Researcher: The target is a GerMN domain-containing protein from Sphingobacteriaceae, possibly just one domain of it: MRAKKSFTRIIIITMMSFLIFACRNEQENKANRTSSDTVDTAKTISSASKTLTLPFIAVVDSNTTRIELQANPQKSKVPLNKEELAEALNIKYPEIKLELGKTSHDTLLVNIPNATFLTQQMGTTGALTYLAEATYAFTDLANIKVVNFVFKEGDHAVPGPYTRKSFNTKNI

The starting design is a 78-residue minibinder: QNGLEPLNEKSYKKLKDLYEFLFKKYNDPENPHFRLTKKFLRRIDKKLEGGKKFEDLSEEFKEDFQFFQKALLDIENQ

The predicted pose of the binder on its target:
């Protein structure tokens, strides 16, 4: 294998907000007790019980403009599906709303009906960061290798198919 | 490297020449760095044809110029 150089991890450190909860000493009988409140919780609100966090963070190197994708140490512990990934993107980038289209072969269509924030307001670095994080999020799904973005082209972003290789300039 | 230069007529022509050289060398029209650089060059050309001078271009143009200089110099140095 490769080297392992993985690390990258810079601990985000400070997780400041960690913890707390402290208290949990309880019961250790975990056998089958996990159904304690399946009653009042409607299935439609599962987003409150699940952390919708992107699996990757993009960082643009200020000297070379290379985009480095890093695993997000705060990512959801449970795998997200494509609709949950789209919601996670909208939570991080509230001004950009996605509409998921069909998957054909290994390509997911992603429509951005109003791309003005992406193409005109985030700047070039911001737009590349968004597209990189979105591409890596959707291609984290087993059957998706290409994300085809459909939106009106603007100054800082161009539509079309993106893969993980789109953001790795060392492979040119 | 011949480093990062502020945006002016001379440095703009250097960036344009470097873009054309690298685009022909790599022939990768779908690469976002090439597509965005081409679009940026056209935005500047349009402003100049409309009578603007380089010193009158907004700070966004100056920031993008630095970005594309870095991007193309990095590609050249691979």
């Amino acid at each position: 294998m490769r080297a392992k150089k993985s690390f990258t991890r810079i601990i985000i450190i400070t997780m400041m907000s960690f913890l707390i909860f402290a208290c949990r000493n309880e019961q250790e009988n975990k056998a089958n007790r996990t159904s304690s409140d399946t009653v009042d919780t409607a299935k439609t609100i599962s987003s409150a019980s699940k952390t919708l966090t992107l699996p990757f963070i993009a960082v643009v190197d200020s000297n070379t403009t290379r985009i480095e994708l890093q695993a997000n140490p705060q990512k959801s512990k449970v795998p997200l599906n494509k609709e949950e990934l789209a919601e996670a993107l909208n939570i991080k980038y509230p001004e950009i709303k996605l509409e998921l289209g069909k998957t054909s072969h290994d390509t997911l269509l992603v429509n951005i009906p109003n791309a003005t924030f992406l193409t005109q307001q985030m700047g070039t670095t911001g737009a590349l960061t968004y597209l990189a994080e979105a591409t890596y999020a959707f291609t984290d799904l087993a059957n998706i290798k290409v994300v085809n973005f459909v939106f009106k082209e603007g100054d800082h972003a161009v539509p079309g198919p993106y893969t993980r290789k789109s953001f790795n300039t060392k492979n040119i | 490297q011949n480093g990062l230069e502020p945006l002016n007529e001379k440095s703009y022509k250097k960036l344009k020449d470097l873009y054309e050289f690298l685009f022909k060398k790599y022939n990768d029209p779908e690469n976002p760095h090439f597509r965005l650089t081409k679009k940026f060059l056209r935005r500047i050309d349009k402003k100049l044809e409309g009578g603007k001078k380089f010193e009158d271009l907004s700070e966004e143009f100056k920031e993008d110029f630095q970005f594309f200089q870095k991007a193309l110099l990095d590609i050249e140095n691979q």

Where do they meet?

Modeller: Mostly along the binder's second and third helices. The second faces the target's loop from E153 to P159, along with L128 and S166. The third lies across target residues S62 to R66 and T124, reaching toward the target's C-terminus. All these structures are modelled, and each effect on binding is computed from them rather than measured.

Researcher: What does R35L, in the binder's second helix, do?

Modeller: Predicted binding is essentially unchanged. The arginine rests against target V158 and hydrogen-bonds to the backbone of P159, whereas leucine only grazes V158. That bond seems dispensable here, perhaps because binder K39 gains one to the backbone of target G154. The starting design remains the current lead.

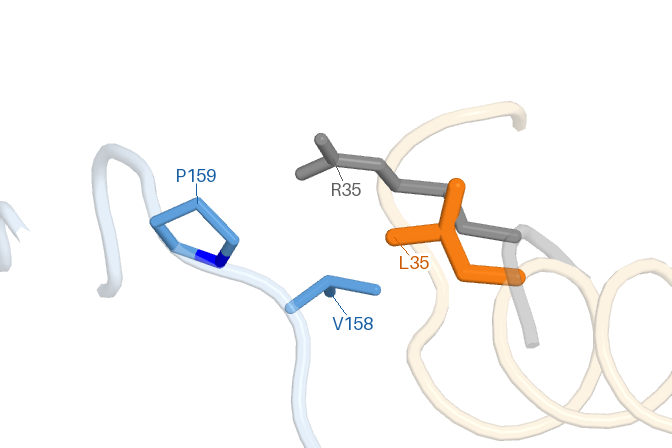
R35L near target V158 and P159, with the old side chain gray, the new one orange and target residues blue. Here and below, any dashes link polar atoms that lie close in one sampled model; the text goes by what most predictions agree on, which may be fewer bonds.

Researcher: And R43Y, further along that helix?

Modeller: It greatly reduces predicted binding. R43 lies against target D155 and forms a salt bridge with it, while tyrosine finds no lasting partner. Losing the positive charge beside that carboxylate is the likely cause, and the edit is dropped.

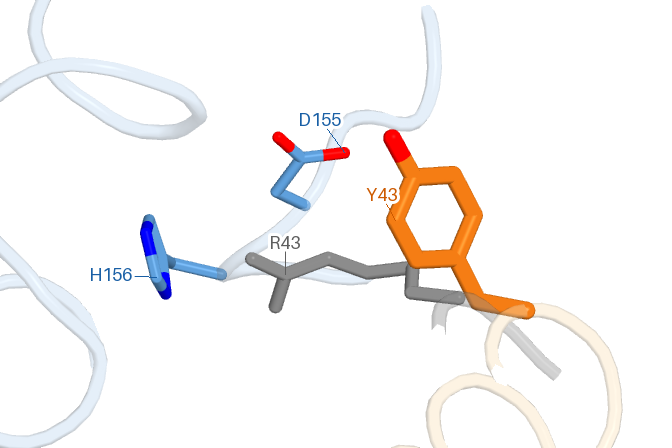
R43Y beside target D155 and H156.

Researcher: How about R43Q?

Modeller: Predicted binding is reduced, so arginine stays. Glutamine still touches target D155 and hydrogen-bonds to it, but a neutral amide probably replaces only part of what the salt bridge provides. Some contacts along the binder's third helix also rearrange.

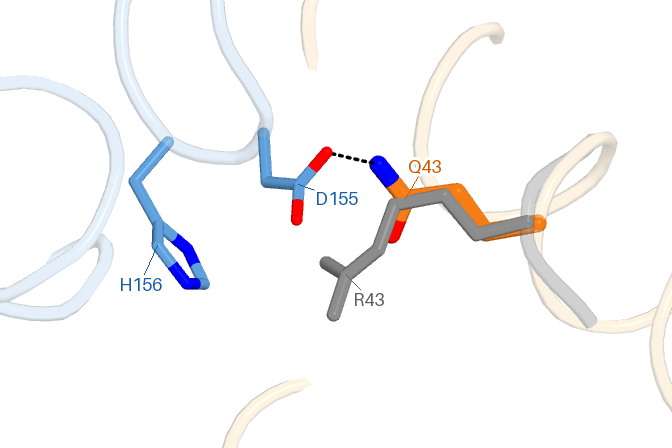
R43Q with target D155 and H156.

Researcher: What happens with L36N, also in the second helix?

Modeller: This variant shows a large reduction in predicted binding and is set aside. Leucine nestles among target L128, H156 and A157, while asparagine only brushes L128, H156 and V158. A polar amide seems a poor match for this largely nonpolar patch, and a new hydrogen bond from binder R35 to target Y162 does not make up the loss.

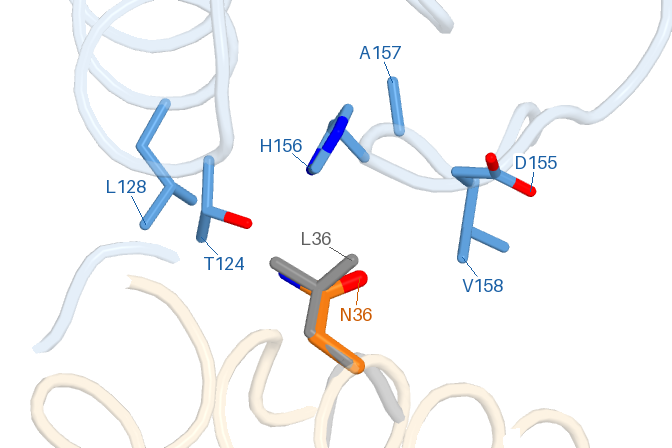
L36N among target L128, H156, A157 and V158.

Researcher: And D74L, in the third helix?

Modeller: Predicted binding stays about level. Aspartate touches target T64 and forms a salt bridge with R66, whereas leucine lies against R66 and T169. Nonpolar contact may offset the lost charge pair, or that pair may contribute little. The current lead keeps D74.

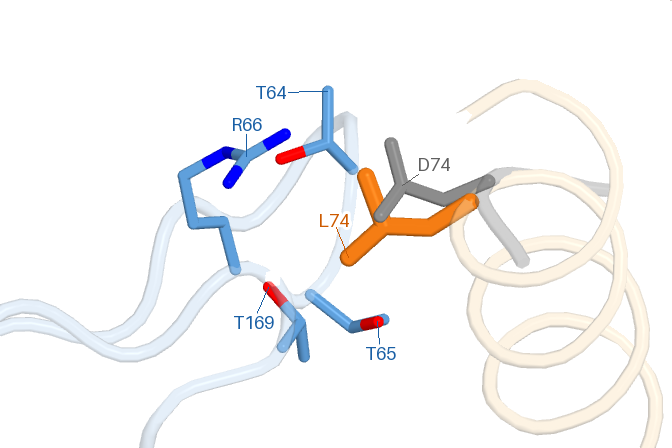
D74L near target T64, R66 and T169.

Researcher: Back in the second helix, what does R43E do?

Modeller: Predicted binding is sharply reduced. The salt bridge to target D155 disappears, and glutamate makes no sustained contact in its place. It puts a negative charge near another, so repulsion plausibly adds to the loss. R43 is retained.

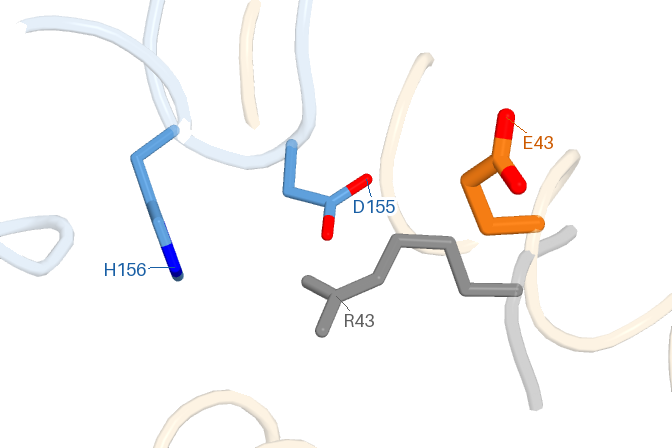
R43E alongside target D155 and H156.

Researcher: What about H33Y, near the start of that helix?

Modeller: It greatly improves predicted binding, and this variant becomes the current lead. Histidine only skims target T65 and T169, but tyrosine settles against L128, F167 and T169. Its longer aromatic side chain probably fills a partly hydrophobic space that histidine leaves open.

The binder's D74, I75 and Q78 also gain contacts around target T169 and K170, while binder A71 leaves target T65. Binder E60 loses its hydrogen bond to target H156, but that also happens with R35L, R43Y, L36N and D74L, so it does not track the outcome.

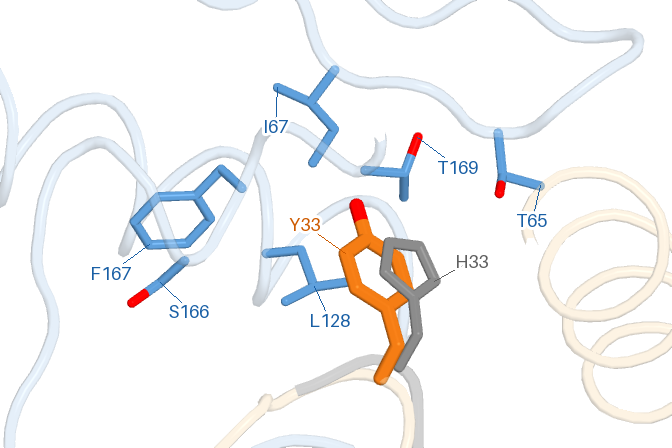
H33Y with target T65, L128, F167 and T169.

Researcher: On that background, how does Q1H fare?

Modeller: There is no real change in predicted binding, and the edit is not kept. Glutamine, at the binder's N-terminal tip, makes only glancing contact with target N63, and histidine holds none. There seems little to lose here.

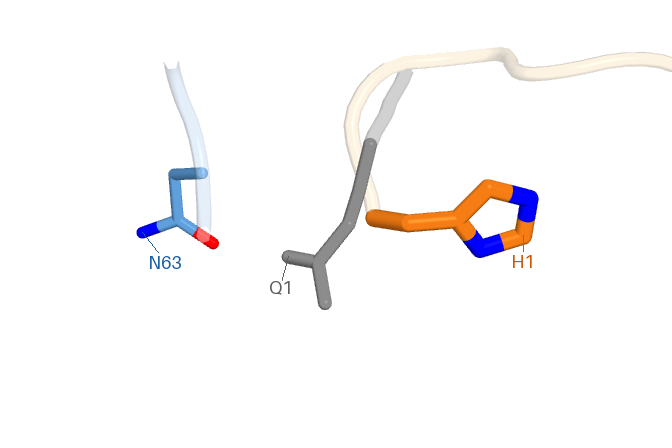
Q1H and target N63.

Researcher: And D74E, in the third helix?

Modeller: Predicted binding is much the same. Glutamate preserves the salt bridge to target R66 and touches T64, but lacks the hydrogen bond that aspartate makes to T169 in the current lead. Together with D74L, this suggests a tolerant position. Aspartate stays.

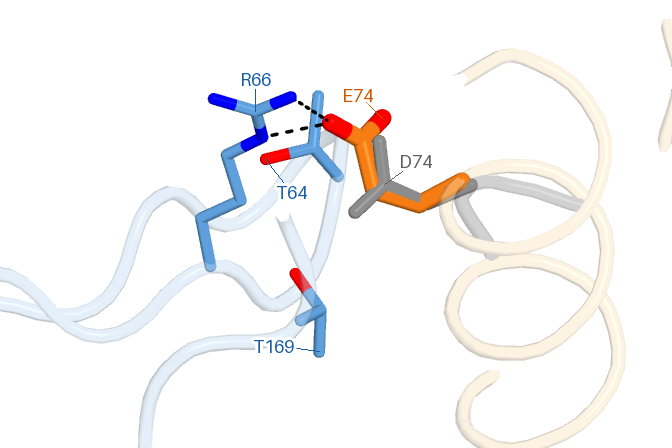
D74E beside target T64, R66 and T169.

Researcher: What does R35W do in the second helix?

Modeller: It reduces predicted binding by a wide margin and is discarded. Tryptophan still meets target V158, but the hydrogen bond to the P159 backbone goes and the binder shifts on the target. Leucine gives up that bond at no evident cost in the starting design, so the likelier problem is fitting a bulky, rigid ring against this loop.

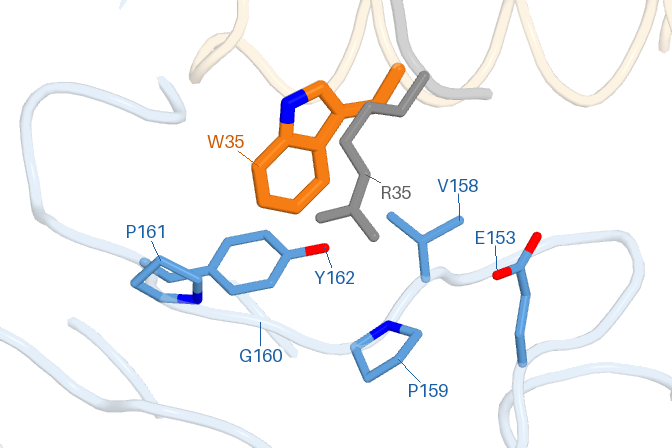
R35W by the target loop, including V158, P159 and Y162.

Researcher: How about P32V, at the start of the second helix?

Modeller: Predicted binding is improved, making this the current lead, with both V32 and Y33. Proline touches target Y162 and S166. Valine sits against L128, S166 and F167, and its backbone hydrogen-bonds to that of S166. Unlike proline, valine has a backbone NH to donate, and its branched side chain suits hydrophobic neighbours, so both features may help.

Next door, binder Y33 gains hydrogen bonds to the backbone of target T65 and I67, while binder R35 and L36 lose some packing. The benefit may come partly from this wider resettling.

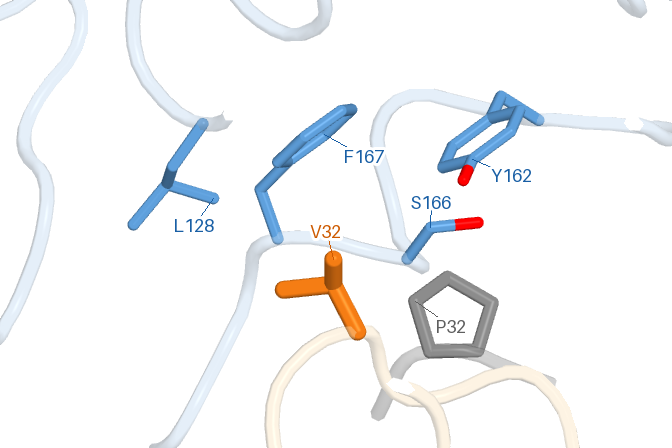
P32V among target L128, Y162, S166 and F167.

Researcher: And Q78R, at the binder's C-terminus?

Modeller: That leaves predicted binding practically unchanged. Glutamine's hydrogen bond to the backbone of target T169 gives way to arginine resting against I172. It looks like an even trade at the edge of the site, and Q78 stays.

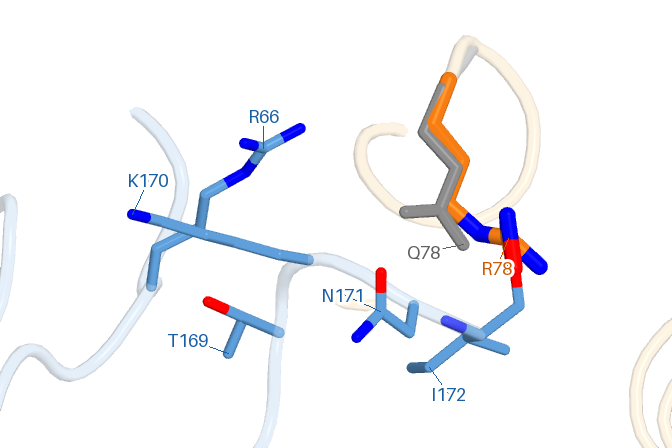
Q78R near target T169, K170 and I172.

Researcher: What happens with R35Y?

Modeller: Predicted binding is reduced, so the current lead stands. By now the arginine hydrogen-bonds to the backbone of target P159 and P161 and leans on Y162. Tyrosine exchanges all that for contact with V158. As with tryptophan, a stiff aromatic ring seems to suit this loop less well than a flexible side chain, and the lost bonds may add to the cost.

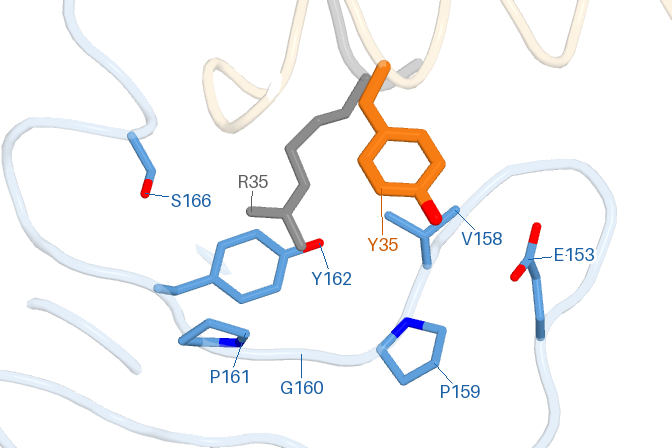
R35Y with target V158, P159, P161 and Y162.

Researcher: And Y33W?

Modeller: Predicted binding holds roughly steady. Tryptophan keeps the hydrogen bond to the backbone of target T65, adds one to its side chain, and spreads over R66, I67 and F167. It gives up tyrosine's contact with L128 and bond to the I67 backbone. The gains and losses apparently balance, and tyrosine is retained.

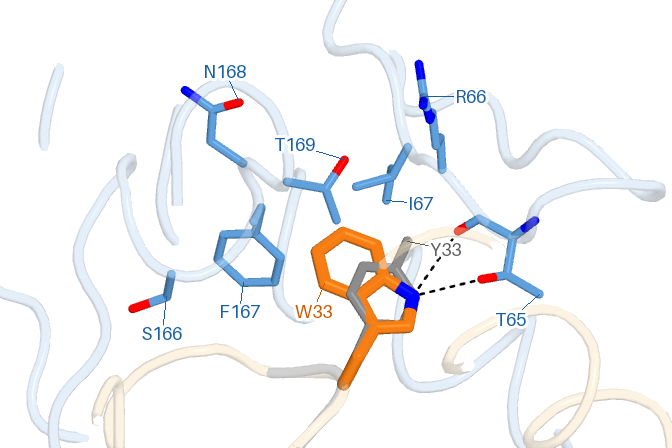
Y33W among target T65, R66, I67, F167 and T169.

Researcher: What about E30Q, in the loop before the second helix?

Modeller: This variant's predicted binding is about unchanged, and it is not carried forward. Glutamate hardly reaches target S166, while glutamine's backbone forms a hydrogen bond with it. The contacts do not explain why that brings no clear gain.

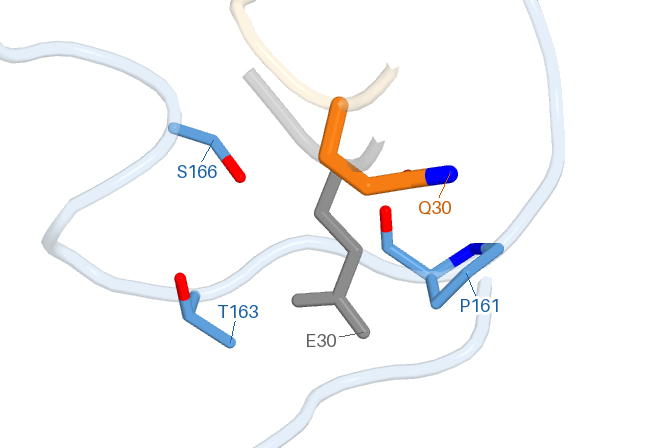
E30Q near target P161, T163 and S166.

Researcher: Which design comes out best overall?

Modeller: The one carrying H33Y and P32V. Its interface is modelled with confidence, and its predicted binding is greatly improved over the start. Its sequence is: QNGLEPLNEKSYKKLKDLYEFLFKKYNDPENVYFRLTKKFLRRIDKKLEGGKKFEDLSEEFKEDFQFFQKALLDIENQ

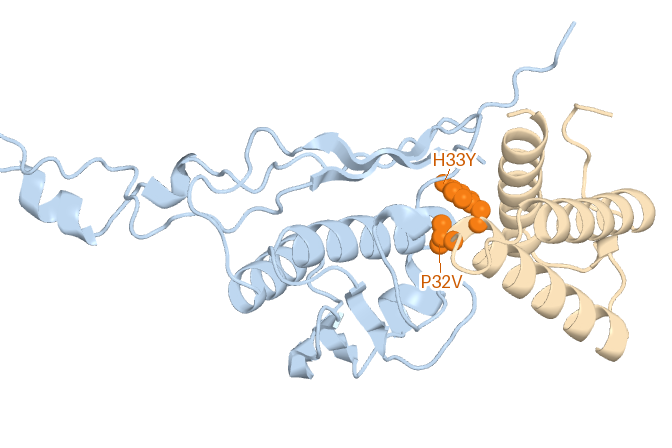
The whole final complex, with the target pale blue, the binder pale orange and the side chains from P32V and H33Y as orange spheres.

Researcher: So what does this target want from a binder?

Modeller: The predictions favor a second helix that covers the hydrophobic surface around target L128 and F167. On the binder, that means valine rather than proline at 32, a large aromatic at 33, either tyrosine or tryptophan, and nonpolar leucine at 36. They also favor positive charge facing the target's acidic loop, with R43 opposite target D155. Binder K39 pairs similarly with target E153, and binder D64, F67 and K70 hold the third helix near target T124, T65 and S62, though no edit tests these.

Binder position 35 accepts arginine, or leucine in the starting design, and positions 1, 30, 74 and 78 tolerate the edits tried without benefiting. The predictions argue against aromatic rings at 35, a small polar residue at 36, and removing or reversing the charge at 43.